The target was a DUF1488 family protein from the bacterium *Pigmentiaphaga litoralis*, and the sequence used may be only one domain of it. The binder was an 80-residue minibinder. Every structure and every outcome below was computed, and no laboratory binding measurement stands behind any of them.

Target sequence: MTFDVTARPDAEGVSFRMHFPDGPGDARVTALVLKEYFGASGSPDTLLEAYRANFRAIHAVAQQKALRGGQAGVTVETGDLKEWEIKGAAGVD

Starting binder sequence: SMRKEMKRLMKKYGVTKQELFKIWIEFLKKQGLLDQEGEPIGEMTSSSDEEYEKVAKKFKPYMIKKAKELSKKKLKEKNQ

Predicted complex (target, then binder):
Amino acid sequence: MTFDVTARPDAEGVSFRMHFPDGPGDARVTALVLKEYFGASGSPDTLLEAYRANFRAIHAVAQQKALRGGQAGVTVETGDLKEWEIKGAAGVD
Amino acid sequence: SMRKEMKRLMKKYGVTKQELFKIWIEFLKKQGLLDQEGEPIGEMTSSSDEEYEKVAKKFKPYMIKKAKELSKKKLKEKNQ
Repeated sequence: MTFDVTARPDAEGVSFRMHFPDGPGDARVTALVLKEYFGASGSPDTLLEAYRANFRAIHAVAQQKALRGGQAGVTVETGDLKEWEIKGAAGVD
Repeated sequence: SMRKEMKRLMKKYGVTKQELFKIWIEFLKKQGLLDQEGEPIGEMTSSSDEEYEKVAKKFKPYMIKKAKELSKKKLKEKNQ
């Protein structure tokens, strides 16, 4: 009963709820992100496990994507993770 | 609702939705809810409506103040 009981896995990724300035809203992280960046093996259970273990980074990327687009309701994709890693590799804290 | 309030500020002060989203991120950092990287601080275990309402109550006056400040900045730059 730990965290993010709103998270729901399917074949395409994990959907979850997060807070945006205009209210709670839907977000999603793709299966490809979870497999390539967070160690998922592809089944829905492993996707959910990877999301739960890494939700802090996933939420941060989602907020930044919402900021860039000026809209809630984002899907975190591999390109977004690549941008995030580049910022981290540059040593910006 | 906060959505209605944001639409009102956008119209009244000529600010964009993107600018209000930036103000939101800055507010969360000031509250100690996000670190400098934008990652949640502490145990952010769910995005419940109740927790949103607590944050939104504090955010609303901050957002209005910042939107007004931004509007004044834009008018000053436009008049140059």

The target site combined the strand segment from R17 to P24 with a helical face running from F55 to A72. It offered nonpolar and aromatic surface (H19, F20, P21, L67), an acidic residue at D22 and basic residues at R17 and R56. In the starting model, binder helix 2 lay against P21, L67 and neighboring residues through F21 and W24. Binder helix 1 approached D22, the loop after helix 2 met R56 and H19, and Y52 on helix 3 reached H19, G23 and P24. In what follows, the parent sequence is the best design at that point, and each variant was built from it and compared with it.

The first variant carried R3H, on binder helix 1. R3 had packed against target D22 and formed a salt bridge with it. R3H did this to the binder, by prediction: it lowered affinity by a large margin. No dependable bound arrangement emerged, so the contacts of H3 could not be read. Histidine is mostly uncharged at neutral pH, and the weaker charge opposite D22 may have contributed. The parent sequence was unchanged.

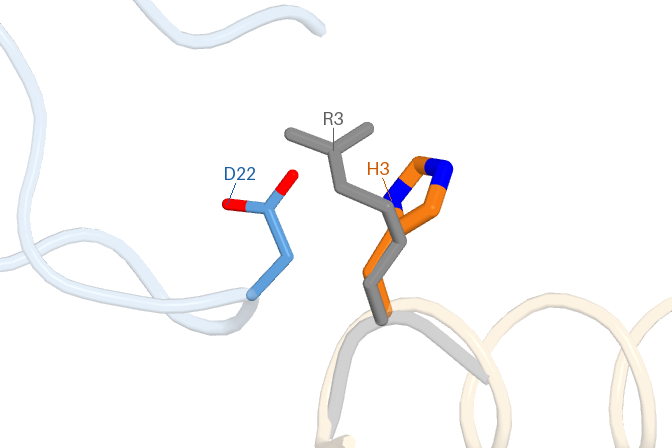
R3H beside target residue D22, with the old side chain in gray, the new one in orange and the target in blue. Only one of the repeated predictions is pictured each time, with dashes for its possible hydrogen bonds; only those that persist from model to model count as bonds in the text.

The next variant combined W24L + S47L + Y52I. W24 had covered H19, F20 and P21. S47, in the loop, had packed on R17, M18 and H19 and hydrogen-bonded to the backbone of R17 and, through its own backbone, to H19. Y52 had packed on H19, G23 and P24, with side-chain hydrogen bonds to the backbone of P21 and G23. For W24L + S47L + Y52I against the target, the prediction was a large regression from the parent sequence. The model gave no reliable placement. The edits removed two aromatic rings and two hydroxyls, a plausible cause, but their shares could not be separated.

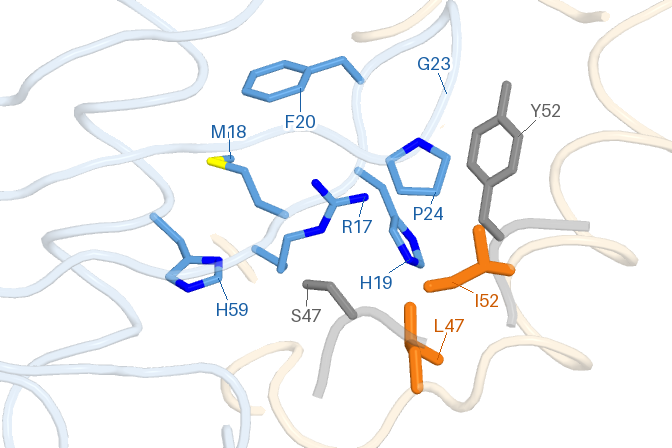
S47L and Y52I near target residues R17, H19, G23 and P24.

Q18E + T45E + S47D followed. Q18 on helix 2 had packed on L67 and hydrogen-bonded to the backbone of R68; T45 had made only slight contact with T2, F3 and D4; S47 had the R17, M18 and H19 contacts described above. Our calculations indicated that Q18E + T45E + S47D strongly disfavored complex formation with the target. The binding pose was too uncertain to interpret. One possible factor was added negative charge near target D4, although the three edits were not tested apart.

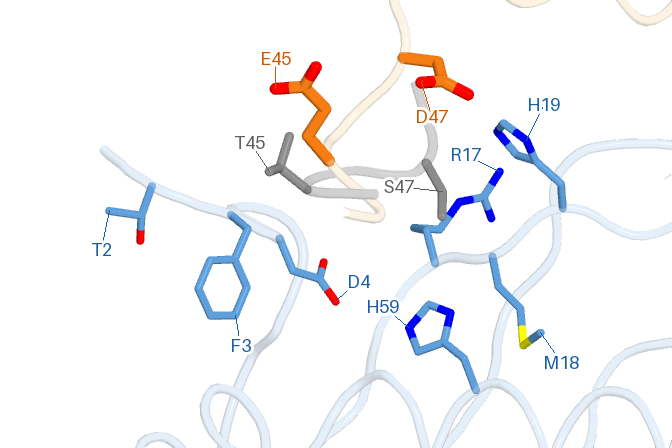
T45E and S47D near target residues T2, D4, R17 and H19.

Y52L was then made alone. The tyrosine had packed on H19, G23 and P24 and bonded to the backbone of P21 and G23. Y52L was expected to weaken binding severely. The complex was not predicted with confidence, so no contacts can be assigned to L52. Leucine is nonpolar but has neither an aromatic ring nor a hydroxyl, and losing both probably mattered.

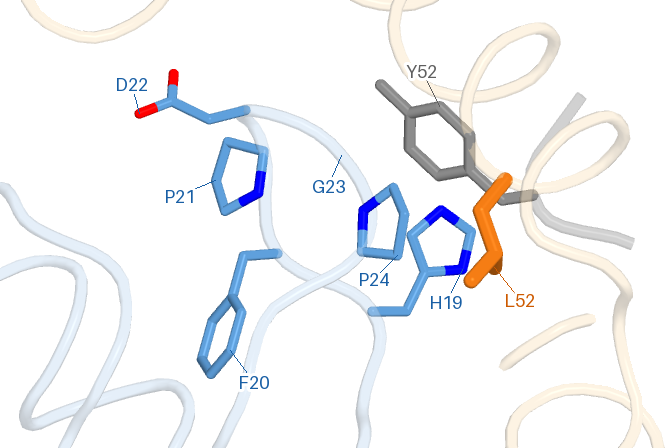
Y52L near target residues H19, P21, G23 and P24.

The next variant carried R3H + F21Y + E51V. R3 had its salt bridge with D22; F21 on helix 2 had packed on P21, A66, L67, G70 and Q71; E51 at the start of helix 3 had grazed H19. With R3H + F21Y + E51V in the binder, predicted affinity for the target rose clearly. Y21 kept all the contacts of F21, packed on D22 as well, and hydrogen-bonded to D22 and to the backbone of A72. H3 made only slight contact with D22, and V51 still grazed H19. Elsewhere, K17 gained a salt bridge with D22, while several loop hydrogen bonds to R17, H19 and R56 were lost. The new polar contacts of Y21 may have helped, but the gain belongs to the set. All three edits were carried forward.

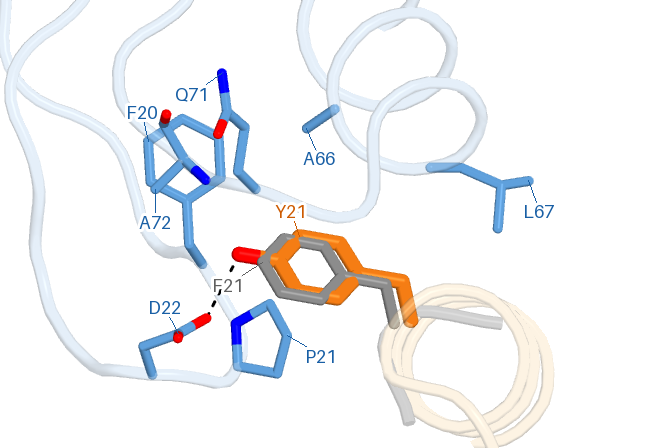
F21Y near target residues P21, D22, L67 and A72.

E39N + I41E + Y52R came next. E39 in the loop had packed on R56 and A57, I41 had no steady target contact, and Y52 had its contacts with H19, P21, G23 and P24. E39N + I41E + Y52R did this to the binder, by prediction: it lowered affinity greatly. The bound arrangement was left unresolved. Replacing the aromatic Y52 with a charged, non-aromatic residue could have contributed, though the other two edits may have done so too. The parent sequence stayed the same.

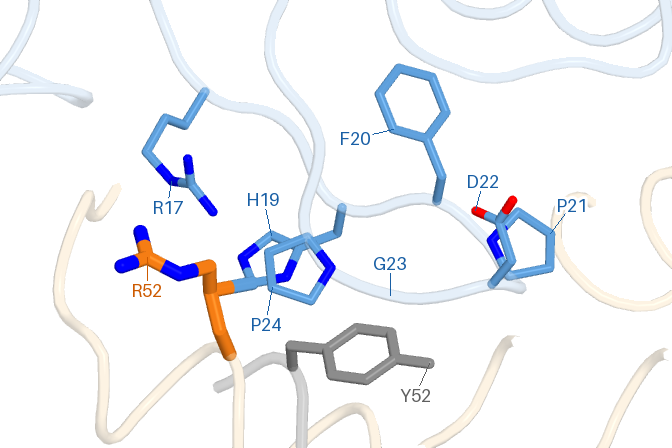
Y52R near target residues R17, H19, P21 and G23.

S47Y was tested alone. In the parent sequence, S47 had packed on R17. For S47Y against the target, the prediction was a large regression from the parent sequence. Y47 lost the R17 packing and made only minor contact with H19. The backbone hydrogen bond from S46 to H19 also disappeared, while K22 gained packing on L67. Tyrosine is much larger than serine, and its bulk probably disturbed this stretch of loop.

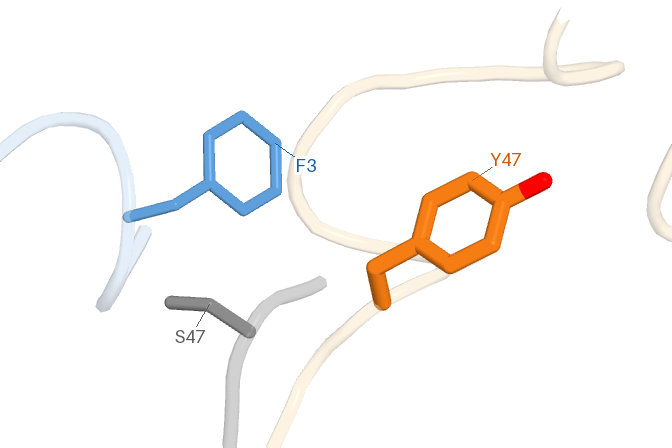
S47Y near target residue F3, with the old binder laid onto the new pose.

E39S was also a single edit. E39 had packed on R56 and A57. Our calculations indicated that E39S disfavored complex formation with the target, by a clear but not large margin. S39 hydrogen-bonded to the backbone of R56 and still packed on that residue, but it no longer packed on A57. The shorter side chain, with less surface to offer, is a likely reason.

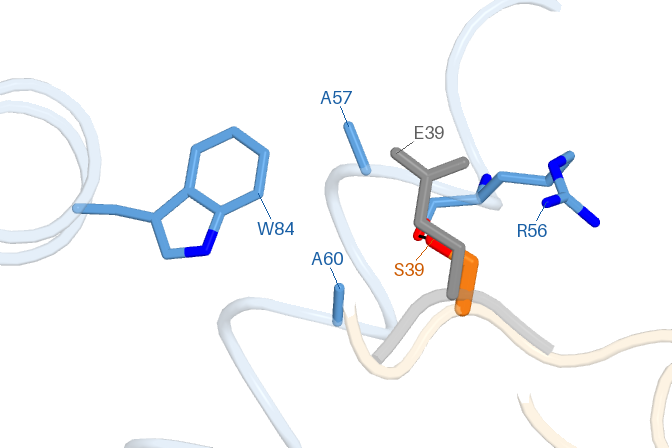
E39S near target residues R56, A57 and W84.

R8N + Y21L + E39N followed. R8 on helix 1 had no steady target contact. Y21 had packed on P21, D22, A66, L67, G70 and Q71 and bonded to D22 and the backbone of A72, while E39 had packed on R56 and A57. R8N + Y21L + E39N was expected to weaken binding severely. The prediction gave no trustworthy interface. Leucine at 21 lacks the aromatic ring, which may have mattered, but the edits came together and none can be singled out.

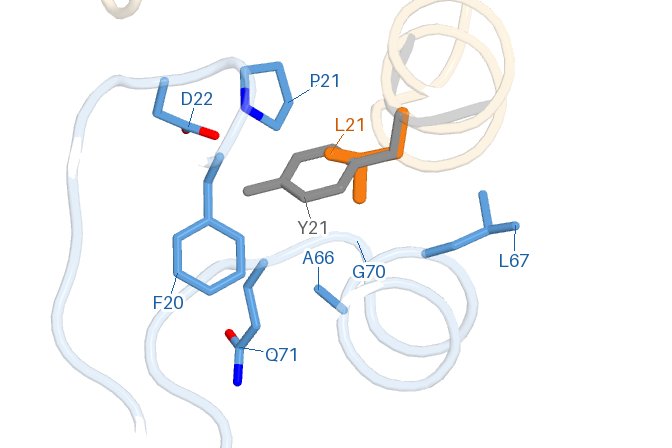
Y21L near target residues P21, D22, L67 and Q71.

E39K placed a positive side chain where the negative E39 had packed on R56 and A57. With E39K in the binder, predicted affinity for the target rose clearly. K39 packed on the same two residues, and no other contact was seen to change. The contacts therefore do not explain the gain, particularly as R56 is itself positively charged. Lysine did keep a long side chain at this position. E39K was carried forward, alongside H3, Y21 and V51.

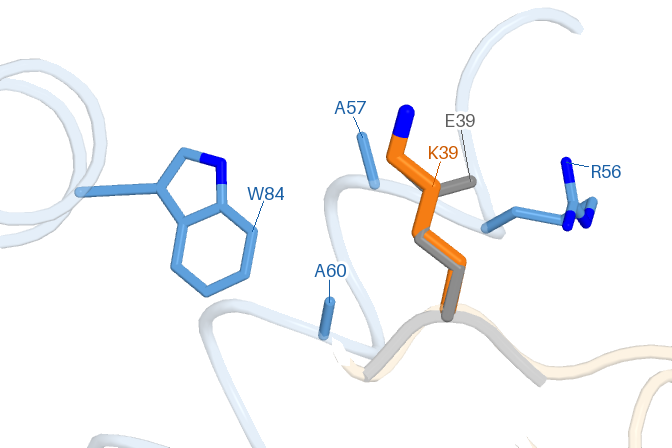
E39K near target residues R56, A57 and W84.

H3R + K22G + S46F was built on that new parent sequence. H3 had made slight contact with D22, K22 on helix 2 had packed on L67, and S46 had brushed H19. H3R + K22G + S46F did this to the binder, by prediction: it lowered affinity by a large margin. R3 hydrogen-bonded to the backbone of D22, but G22 made little contact with L67 and F46 little with H59. G42 gained a backbone hydrogen bond to R56, whereas the D35–R56 salt bridge and M44 packing on H19 were lost. Glycine has no side chain to cover L67, one possible contributor among three edits.

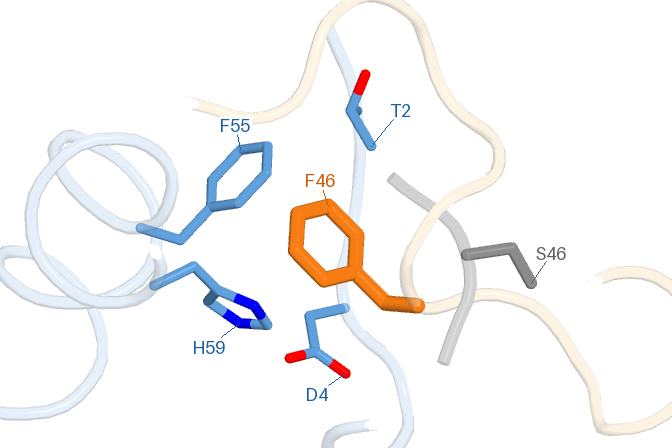
S46F near target residues T2, D4, F55 and H59.

M2G + K22R + T45V came next. M2 on helix 1 had packed on D22, K22 on L67, and T45 on F55. For M2G + K22R + T45V against the target, the prediction was a large regression from the parent sequence. The binder shifted on the target. G2 hardly met D22, R22 still packed on L67, and V45 left F55 for slight contact with H19. Y21 lost G70, and W24 lost H19 and F20, despite new contacts from Q18, G42 and M44. The weakened aromatic packing probably accounts for part of the drop, but the edit behind the shift is unknown.

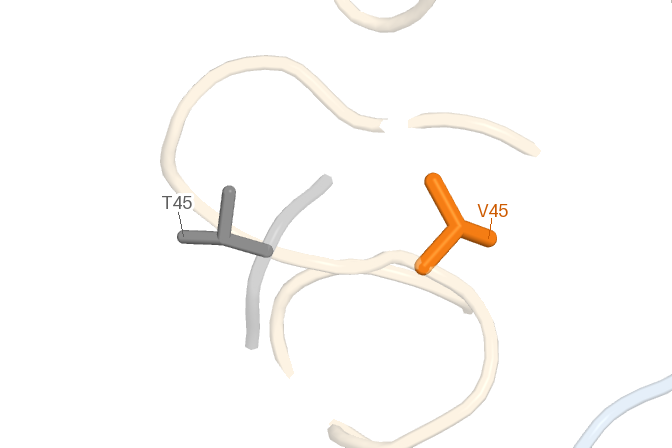
T45V, with the old binder laid onto the new pose and no target residue close enough to be drawn.

Q18E + S46Y + S47A followed. Q18 had hydrogen-bonded to the backbone of R68, S46 had touched H19 lightly, and S47 had packed on R17 and bonded to its backbone. Our calculations indicated that Q18E + S46Y + S47A strongly disfavored complex formation with the target. E18 packed on L67 without the bond to R68, Y46 packed on F3, D4 and F55, and A47 made only faint contact with H19. Packing of Y21 on D22 and I25 on L67 was lost, as was the D35–R56 salt bridge. The new tyrosine contacts evidently did not make up for these polar and packing losses.

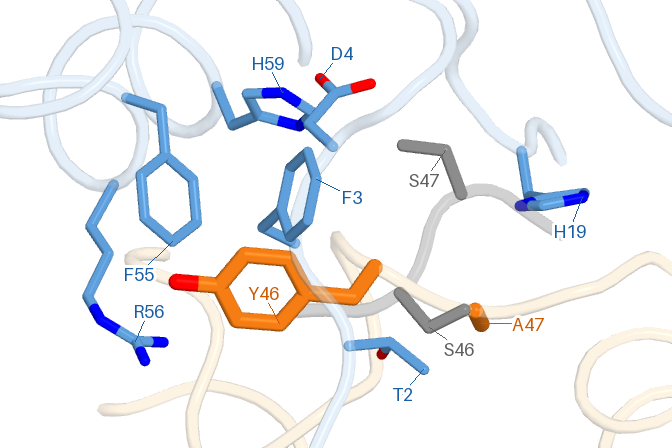
S46Y and S47A near target residues F3, D4, R17 and F55.

W24L was made alone. W24 had packed on H19, F20 and P21. W24L was expected to weaken binding severely. No credible complex was returned, so L24 could not be placed. Leucine is smaller and not aromatic, and it probably cannot cover this surface as tryptophan did.

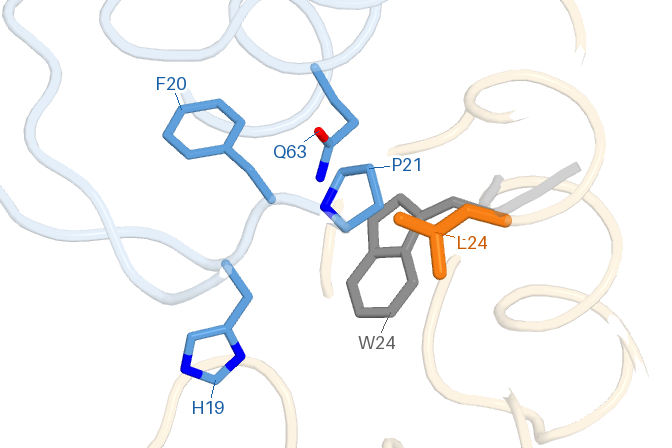
W24L near target residues H19, F20 and P21.

Y21F put phenylalanine back at position 21 with H3, K39 and V51 in place. Y21 had packed on six target residues and bonded to D22 and the backbone of A72. With Y21F in the binder, predicted affinity for the target held about level. F21 kept its packing on P21, A66, L67, G70 and Q71 but lost the D22 contacts and the bond to A72. The shared aromatic ring probably supplied most of what this position needed. The parent sequence kept Y21.

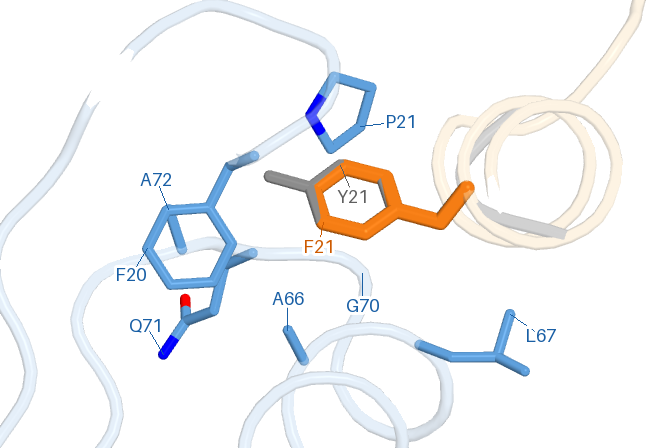
Y21F near target residues P21, L67, Q71 and A72.

Y21E + S47P + F59A was next. Y21 had the contacts just described, S47 had packed on R17 and bonded to its backbone, and F59 on helix 3 had lightly touched P21. Y21E + S47P + F59A did this to the binder, by prediction: it lowered affinity greatly. The interface could not be modelled with confidence. Two aromatic side chains were lost at once, a plausible cause, but the effects of the three edits remain entangled.

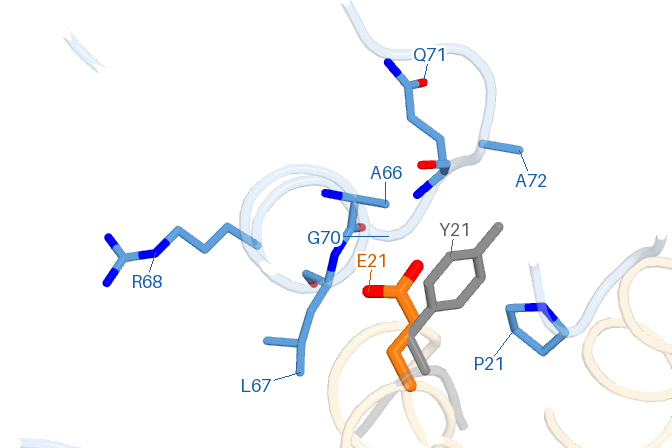
Y21E near target residues P21, L67, G70 and A72.

M6R changed a helix 1 residue that had packed on P21 and D22. For M6R against the target, the prediction was no real change from the parent sequence. R6 packed on P21 and formed a salt bridge with D22, and H3 gained a hydrogen bond to D22. In exchange, K17 lost its salt bridge with D22, and Y21 traded its D22 contacts for packing and a hydrogen bond with Q63. The new charge pairing with D22 may simply have offset the old one. M6 was retained.

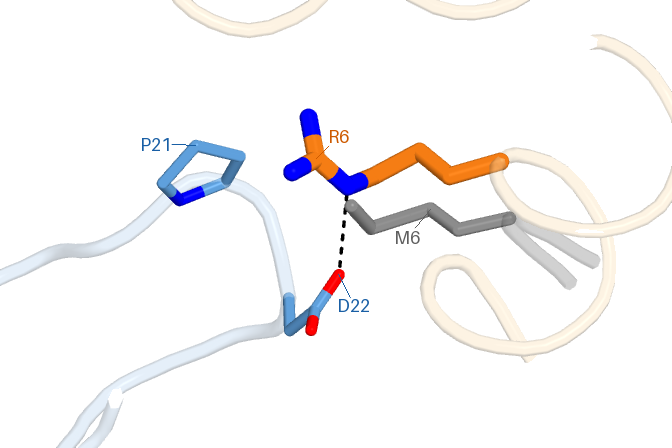
M6R near target residues P21 and D22.

F59E replaced the helix 3 phenylalanine that had lightly touched P21. Our calculations indicated that F59E strongly disfavored complex formation with the target. The model did not settle on a usable pose. So slight a contact does not explain so large a drop. Putting a charge in place of a nonpolar ring may have had effects beyond P21.

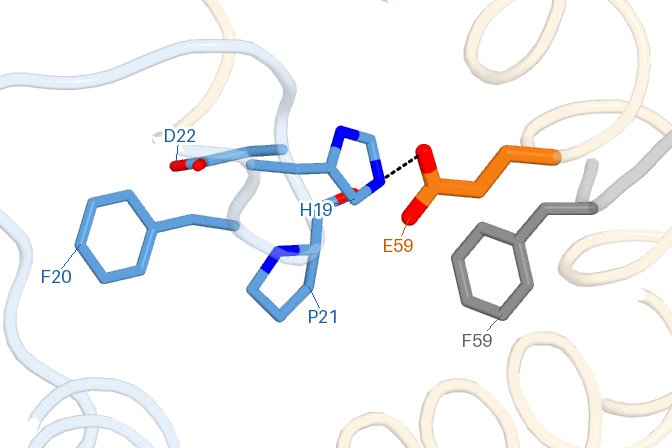
F59E near target residues H19, P21 and D22.

K22W replaced the lysine that had packed on L67. K22W was expected to weaken binding, clearly though not drastically. W22 made only marginal contact with L67, and the D35–R56 salt bridge and M44 packing on H19 were lost. The bulk of tryptophan probably suited this spot poorly. The parent sequence was kept.

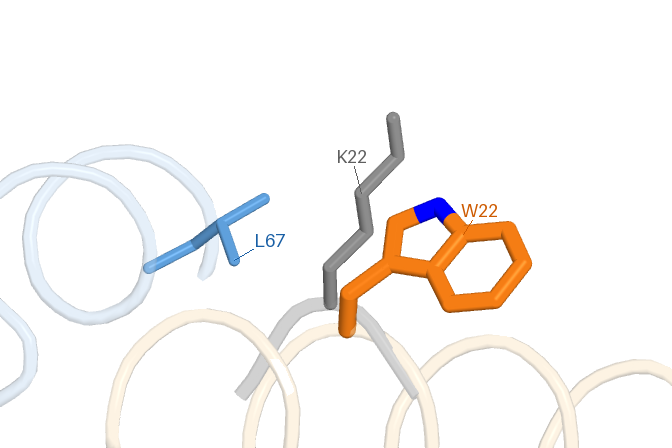
K22W near target residue L67.

The best design overall was therefore the starting binder with R3H, F21Y, E39K and E51V, predicted to bind far better than the start.

Final binder sequence: SMHKEMKRLMKKYGVTKQELYKIWIEFLKKQGLLDQEGKPIGEMTSSSDEVYEKVAKKFKPYMIKKAKELSKKKLKEKNQ

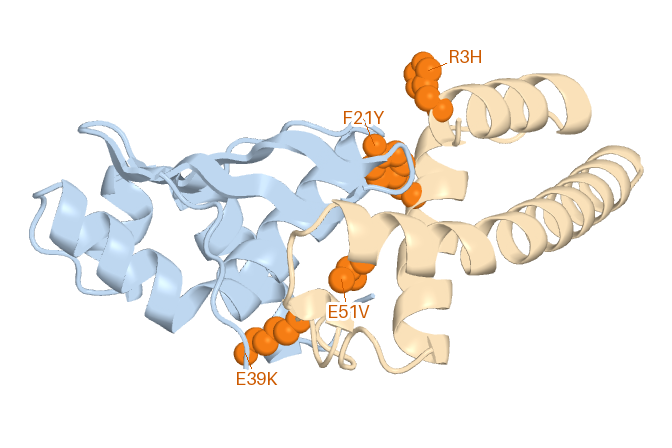
The whole final complex, with the target in pale blue, the binder in pale orange and the side chains that differ from the start as orange spheres.

The predictions favored a binder that presents aromatic side chains to the strand segment and the adjoining helix. W24 covered H19, F20 and P21, and Y52 packed on H19, G23 and P24 while bonding to the backbone of P21 and G23. Leucine alone at either position was strongly disfavored. Position 21 also appeared to want an aromatic ring: tyrosine and phenylalanine were about equal, whereas leucine and glutamate appeared only in losing combinations. F59 was worth keeping, since glutamate there was heavily penalized despite the slight contact with P21.

In the loop, position 39 favored a long side chain over R56 and A57, with lysine ahead of glutamate and glutamate ahead of serine. The reason for lysine's advantage remains open. Position 47 favored a small, polar serine near R17: tyrosine alone was strongly disfavored, and leucine, aspartate, alanine and proline all appeared in losing groups. At position 22, lysine over L67 was preferred to tryptophan, while glycine and arginine were tested only in company.

D22 could be met in more than one way. K17 paired with it in the final model, and either methionine or arginine at position 6 was acceptable. The evidence at position 3 was mixed, because histidine was strongly disfavored alone in the starting binder yet formed part of an improved set. E51V was never tested apart from that set, and the edits at positions 2, 18, 45 and 46 were likewise never isolated. For this target, the predictions favor keeping the aromatic contacts, a small polar residue at 47 and a long side chain at 39, and avoiding leucine at 24 or 52, bulk at 47 and negative charge at 59.